# Tuning a helical minibinder against Coq4

The starting design was an 83-residue minibinder that laid two helices, joined by a loop, against Coq4, a coenzyme Q (ubiquinone) biosynthesis protein from Bacteroidota.

Target sequence: MKKIRLKLMLHLYSWSSSVYADIFKWNKKAWGISKEEFLTYPVGSIGHGLGLFYASKGFDVMAKLENHDVFHIITETGTEIQDEIAMQYLLLGNGKISLYLIGMITIGGILFPEHFKYYRRTFQKGRSLQKFHHIEFKTILHYQLTEFQIALYSKNIQVDLNK

Starting binder: GKSIKELIKEAKKVLPKIIKNLPKALKSQRKLLKVVIKEGKKDPDDDEEFEKKMNEFEKDATKVIKLLVKYFEIIEKIIKKLQ

In silico complex, binder last:
């Protein structure tokens, strides 16, 4: 049963990501940056971190989805199916609303309900972070990743106040 | 095994059950999501409410999952016979 759920969700995710890129990002451009080129960015930068991400996971750069891949790096969220679902909950908490997000949350939540405590945590994480889902990361690939993360997390001291 | 016609007949029996049960899972998911979206409350009852709604959703979702798995197993068999 778990294998069939995973197969079904991976098929839907792959189809929806391709359709989403083709239809909803029709007028958007791929960054045109190869995996190898990302690795030439300054060590510690967002761009270099993305290069390491693609290299370590064996992923090809998927055109028009590069900005989403940065989200994995800045939020330190994995790439398993439950992590992709959790990413949408995180983005909802961060203030993002889209048809794709609603579909992923609905379908993913029904197919993998056993991870809902994880989804709850990522929603709260997204709510606690500075708003980032609107940022076009192509323009700041040279920026130091740790400095960006410090800024992202530093305005959310509320998590610490509830100790 | 079963002919393509028999497999289609089986799929037609499962589909109404999915249609019947999917709205229940959607409703319990919305109730659970409302609990998650509530902010500023640090109350032990909120944790109990979350667990109650989560358990209801898992129960409703599991029923839909079993029906979907059965349906797609049938579809997979049909595709195999068409090759």
């Amino acid at each position: 049963m778990k294998k069939i759920r995973l197969k079904l969700m991976l098929h839907l995710y792959s189809w929806s990501s391709s359709v989403y890129a083709d239809i909803f990002k029709w007028n958007k451009k791929a960054w045109g940056i190869s995996k190898e080129e990302f690795l030439t960015y300054p060590v510690g930068s967002i761009g270099h971190g993305l290069g390491l991400f693609y290299a370590s996971k064996g992923f090809d750069v998927m055109a028009k989805l590069e900005n989403h891949d940065v989200f994995h790096i800045i939020t330190e969220t994995g790439t398993e199916i439950q992590d992709e679902i959790a990413m949408q909950y995180l983005l909802l908490g961060n203030g993002k609303i889209s048809l794709y997000l609603i579909g992923m949350i609905t379908i993913g939540g029904i197919l993998f309900p056993e991870h809902f405590k994880y989804y709850r945590r990522t929603f709260q994480k997204g709510r606690s972070l500075q708003k980032f889902h609107h940022i076009e990361f192509k323009t700041i690939l040279h920026y130091q990743l740790t400095e960006f993360q410090i800024a992202l997390y530093s305005k959310n001291i509320q998590v610490d106040l509830n100790k | 095994g079963k002919s393509i016609k028999e497999l289609i007949k089986e799929a037609k029996k499962v589909l109404p059950k999915i249609i019947k049960n999917l709205p229940k899972a959607l409703k319990s998911q919305r109730k659970l999501l409302k609990v998650v979206i509530k902010e500023g409350k640090k109350d032990p009852d909120d944790d109990e409410e979350f667990e109650k709604k989560m358990n209801e959703f898992e129960k409703d979702a599991t029923k839909v999952i079993k029906l979907l798995v059965k349906y797609f197993e049938i579809i997979e068999k049909i595709i195999k016979k068409l090759q």

The binder's first helix ran past the target's T106, Y89 and F123. Its second covered a largely nonpolar patch around I110, P113 and F116 and continued to the target's N-terminal helix. Binder residues D47, E51 and E76 formed salt bridges with the target's R120, K117 and K7, respectively.

Every structure here was computed, and every verdict on binding comes from a prediction, not an experiment. Each round mutated the template, meaning the best design so far, and was judged against it. Mutated positions always belong to the binder.

## Round 1: I37K and M54E

I37 rested on the target's F123, with a backbone hydrogen bond to R127, while M54 lay against F116 and K117. With both mutated, the design was predicted to bind far worse, and no reliable pose emerged. Putting charges into nonpolar contacts was probably costly, though the two effects could not be separated.

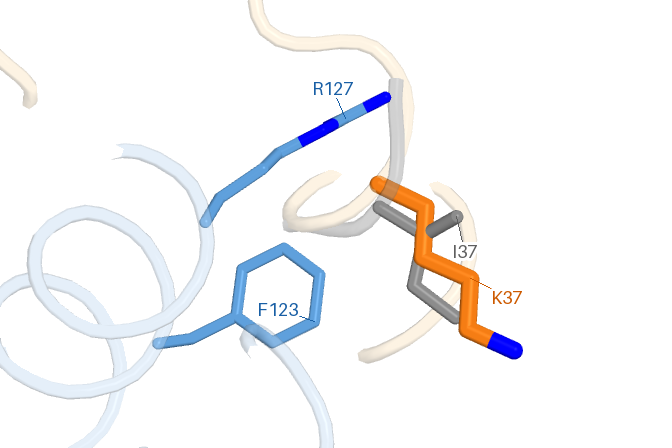
I37K near the target's F123 and R127, with the old side chain gray, the new one orange and target residues blue. Each close-up shows one of several predicted models, with close polar atoms joined by dashes; some don't hold up in repeat predictions, and the text doesn't count them.

## Round 2: Q29R and L32M

Q29 touched the target's T106 and hydrogen-bonded to the backbone of I105 and T106; L32 leaned on F116. Predicted binding became far worse, leaving the binder's placement uncertain. Arginine may have been too long for its site, or methionine a poorer fit against the ring.

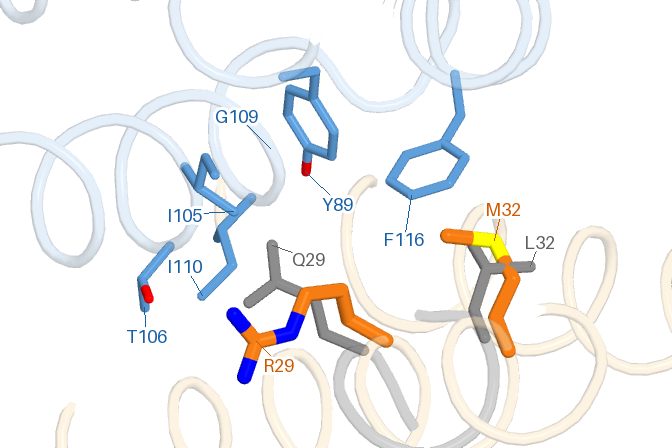
Q29R and L32M overlaid on the template's pose, near the target's Y89, I105, T106, I110 and F116.

## Round 3: E39Y and F50Y

E39 had no consistent partner, whereas F50 sat against the target's F116, K117 and R120. The double mutant was predicted to bind far worse and could not be placed reliably. F50 was the likelier culprit, given its contacts, but this pair could not establish that.

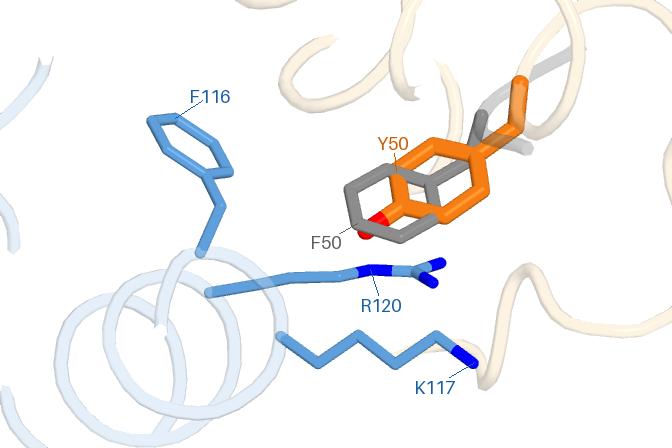
F50Y overlaid on the template's pose, beside the target's F116, K117 and R120.

## Round 4: Q29E

This mutation replaced the amide that hydrogen-bonded to the target's I105 and T106 backbone with a carboxylate. The result was predicted to bind better and became the template. E29 still touched T106 but lost the hydrogen bonds, so the contacts did not explain the gain.

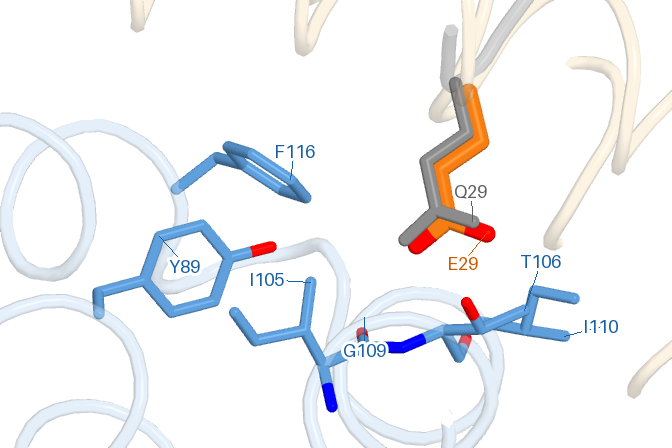
Q29E with the target's Y89, I105, T106, G109, I110 and F116.

## Round 5: F50Y

In the new template, F50 lay along the target's K117 and R120. Adding just a hydroxyl gave a design predicted to bind far worse, with no trustworthy pose. The site seemed to prefer a purely nonpolar ring, perhaps because a hydroxyl is costly to shield from water.

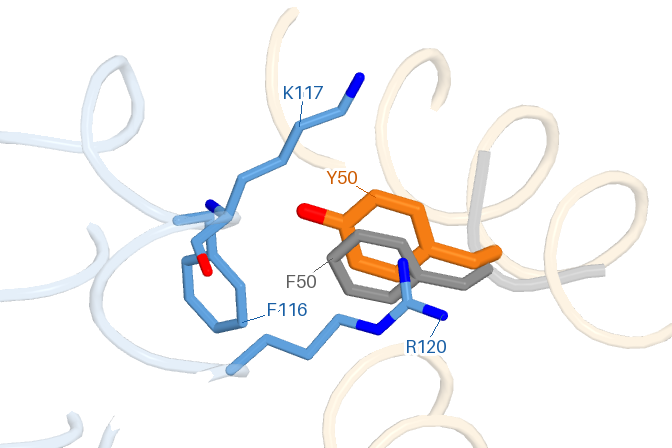
F50Y among the target's F116, K117 and R120.

## Round 6: P44I

P44, in the loop, nestled against the target's R120, R121 and Q124. With isoleucine there, the binder was predicted to bind far worse and lacked a dependable pose. The branched side chain may have suited this polar surface poorly, or changed the loop's shape.

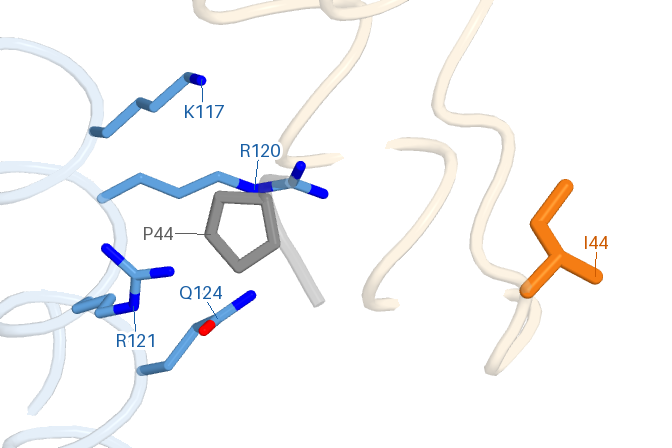
P44I overlaid on the template's pose, near the target's K117, R120, R121 and Q124.

## Round 7: V36I

V36 touched the target's R120 and F123 from the first helix. One extra carbon yielded a design predicted to bind far better, and it took over as the template. I36 kept those contacts and also reached F116, while the binder's D47 settled against R120. Isoleucine probably filled spare room between the target's phenylalanines while preserving valine's branched shape.

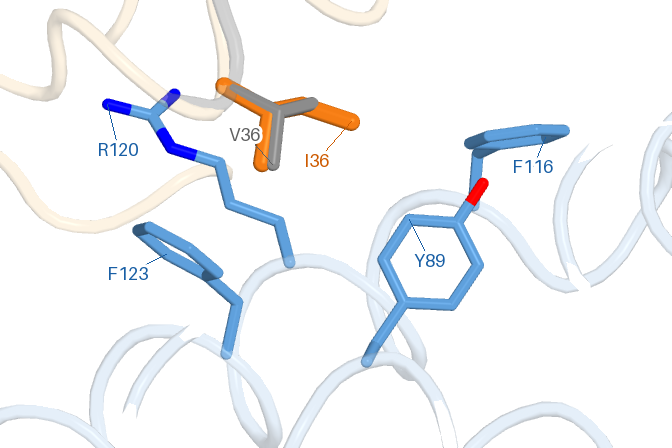
V36I with the target's Y89, F116, R120 and F123.

## Round 8: V69L

V69, on the second helix, touched the target's I4. The leucine version was predicted to bind worse, even though it reached M1 and R5 as well. The added contacts did not explain the loss, although crowding was one possibility.

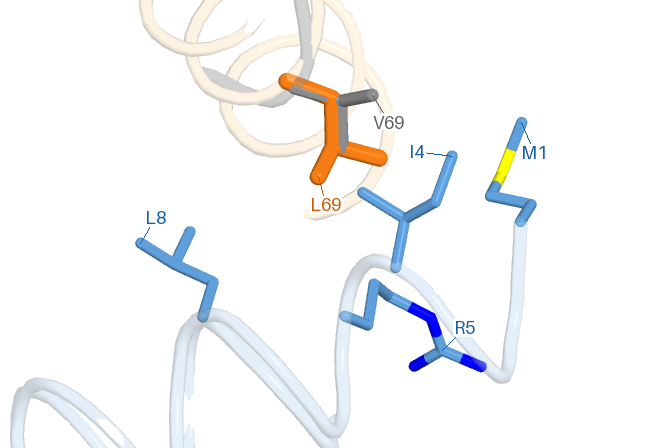
V69L beside the target's M1, I4, R5 and L8.

## Round 9: D45N and F50Y

The loop's D45 formed salt bridges with the target's K117 and R121, and F50 met F116, K117 and R120. Together, the mutations were predicted to make binding far worse. N45 had no lasting contact, and Y50 kept only R120. The binder's K42 and P44 also lost contacts, although E39 gained a salt bridge to R120. Tyrosine's earlier showing made it a suspect, but the loop's retreat may have contributed.

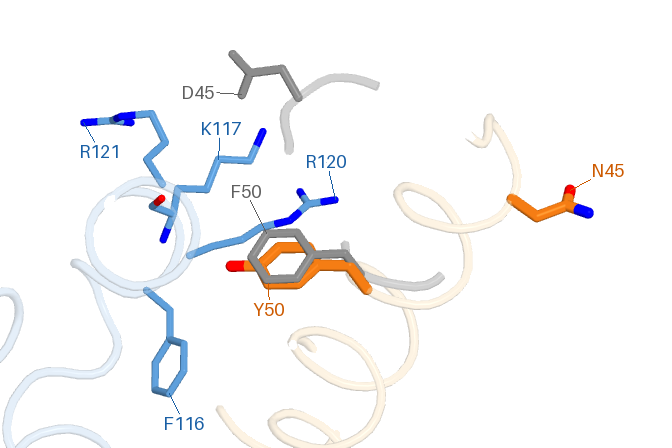
D45N and F50Y near the target's F116, K117, R120 and R121.

## Round 10: E39L

By now E39 lay against the target's F123 and R127, forming a salt bridge with the latter. Leucine was predicted to bind far worse here, and no convincing pose was found. Removing a negative charge beside the target's arginines was the likely cost.

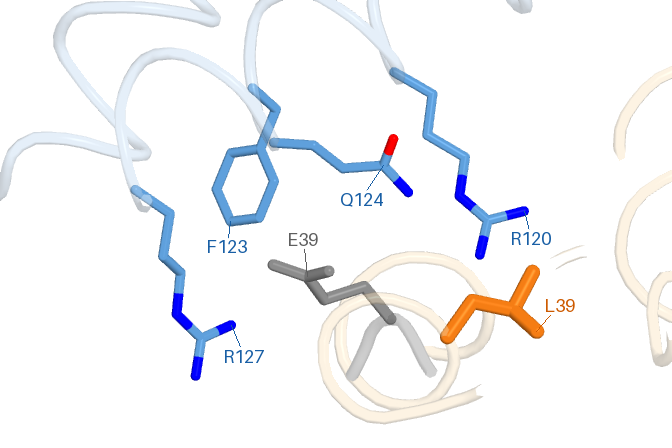
E39L overlaid on the template's pose, near the target's R120, F123, Q124 and R127.

## Round 11: E39H and D47S

E39 paired with the target's R127, and D47 with R120. Replacing both left a design predicted to bind far worse, its position unresolved. Neither histidine nor serine supplies a negative charge, so lost attraction was plausible, though neither mutation was tested alone.

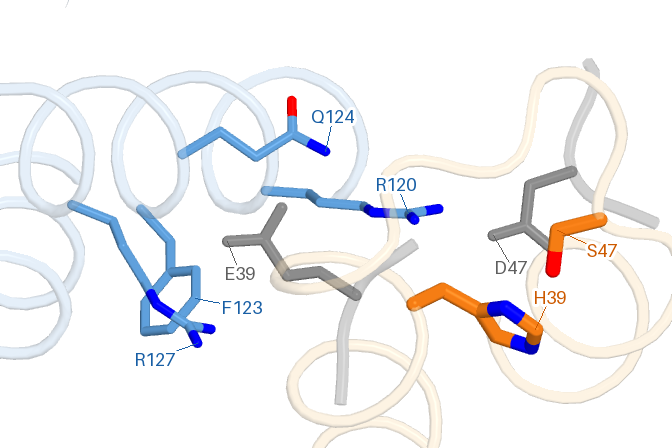
E39H and D47S overlaid on the template's pose, near the target's R120, F123, Q124 and R127.

## Round 12: D43G

D43 made a salt bridge from the loop to the target's R121. The prediction for glycine was far worse binding. G43 found no regular partner, the binder's K42 lost its backbone hydrogen bond to Q124, and P44 left R120 and R121. A new salt bridge from E39 to R120 did not compensate. Losing the charge and adding flexibility may both have unsettled the loop.

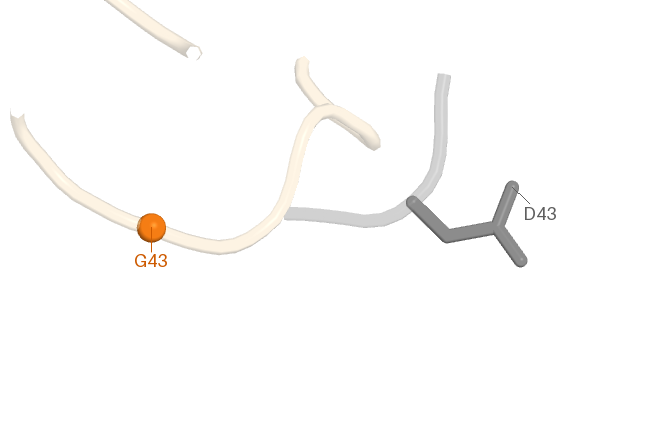
D43G with the old binder overlaid on the new pose and no target residue near enough to draw.

## Round 13: L32D and L68K

L32 rested on the target's F116, while L68 only grazed L8 and L111. This pair was predicted to bind far worse and gave no credible pose. As in round 1, charges had replaced nonpolar side chains facing nonpolar partners, and either could have been responsible.

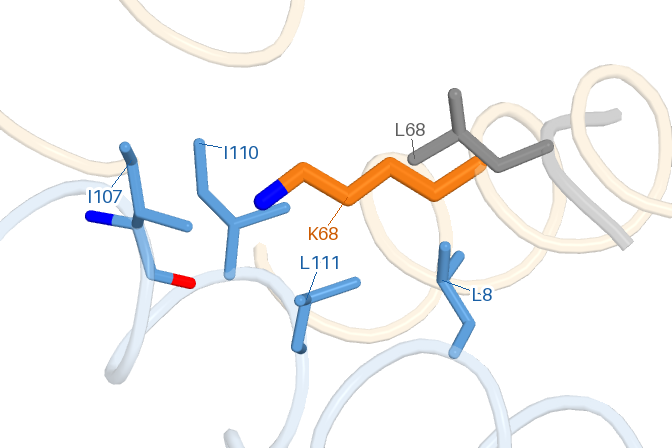
L68K overlaid on the template's pose, near the target's L8, I107, I110 and L111.

## Round 14: P44K and D45N

P44 touched the target's K117, R120 and R121, and D45 held salt bridges to K117 and R121. The combination was predicted to bind better, so both mutations entered the template.

K44 made no persistent contact, but N45 now lay against R120 and hydrogen-bonded to Q124. The binder's E39 gained a salt bridge to R120, and G40 a backbone hydrogen bond to R127. Meanwhile, K42 lost its bond to Q124, and D47 kept its salt bridge but no longer nestled against R120. The loop apparently found a more favorable arrangement, for which neither mutation could take sole credit.

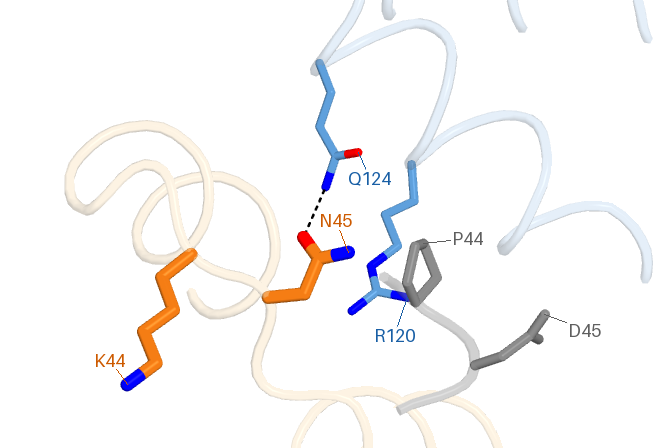
P44K and D45N near the target's R120 and Q124, with the old binder overlaid on the new pose.

## Round 15: F50Y

Next to the revised loop, F50 still contacted the target's F116, K117 and R120. Tyrosine was predicted to bind worse. Y50 hydrogen-bonded to the K117 backbone and stayed against K117 and R120, but lost F116. The binder's M54 traded K117 for P113, N45 slipped off R120, and K66 left M1. The new bond apparently did not repay the disturbed packing.

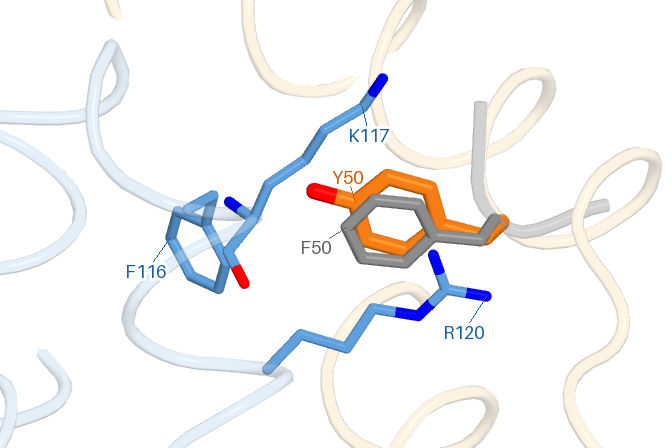
F50Y beside the target's F116, K117 and R120.

## Round 16: F50Y and F57S

F50 had those same partners, and F57 spanned the target's G109, I110, P113 and F116. Far worse binding was predicted for the pair. Y50 hydrogen-bonded to the backbone of F116 and K117, but S57 only brushed F116. The binder's L26, I36 and M54 also lost contacts, while E29 picked up G109. Since F50Y alone had cost less on this template, removing the F57 ring probably deepened the loss.

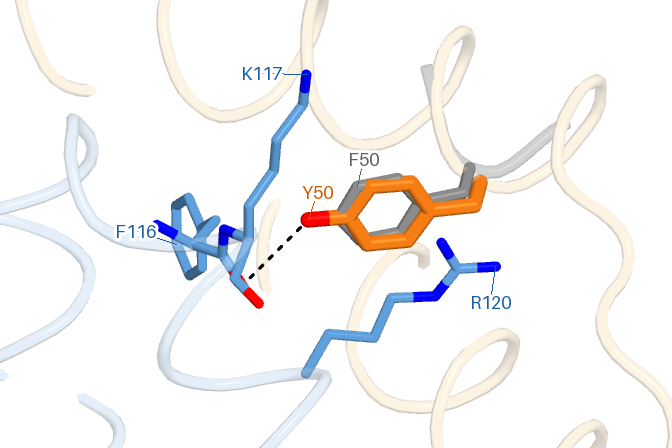
F50Y with the target's F116, K117 and R120.

## The final design

The best design came from round 14 and carried Q29E, V36I, P44K and D45N. It was predicted to bind far better than the start, with a confidently modelled interface.

Final binder: GKSIKELIKEAKKVLPKIIKNLPKALKSERKLLKVIIKEGKKDKNDDEEFEKKMNEFEKDATKVIKLLVKYFEIIEKIIKKLQ

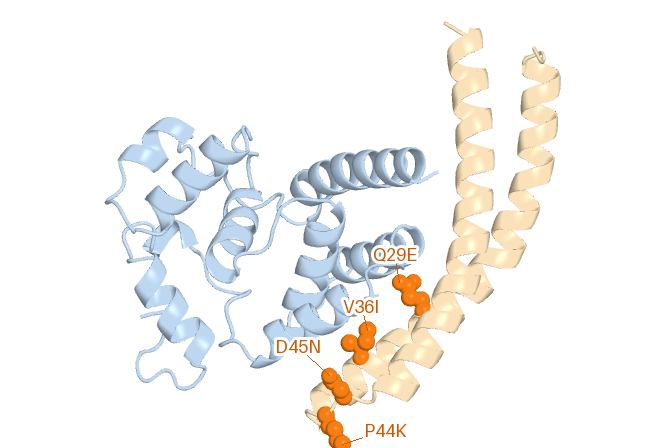
The final complex, with the target pale blue, the binder pale orange and side chains that differ from the start as orange spheres.

## What this target wants

The predictions favored a nonpolar center around the target's I110, P113, F116 and F123. On the binder, that meant isoleucine at 36 and phenylalanine at 50 and 57, supported by L32, I37 and M54. Farther along, I65, V69 and F72 covered the target's N-terminal end, where valine was preferred to leucine at 69.

Around that center, the predictions favored acidic side chains facing the target's lysines and arginines. E39 and D43 had the clearest support, while D47, E51 and E76 supplied salt bridges never tested in isolation. Glutamate was preferred to glutamine at 29, and lysine at 44 with asparagine at 45 was favored as a pair.

The changes to avoid, by these predictions, were tyrosine at 50, isoleucine at 44 and removal of the acids at 39 or 43. Designs that put charges into the nonpolar face also fared poorly, though those mutations were only tried in pairs.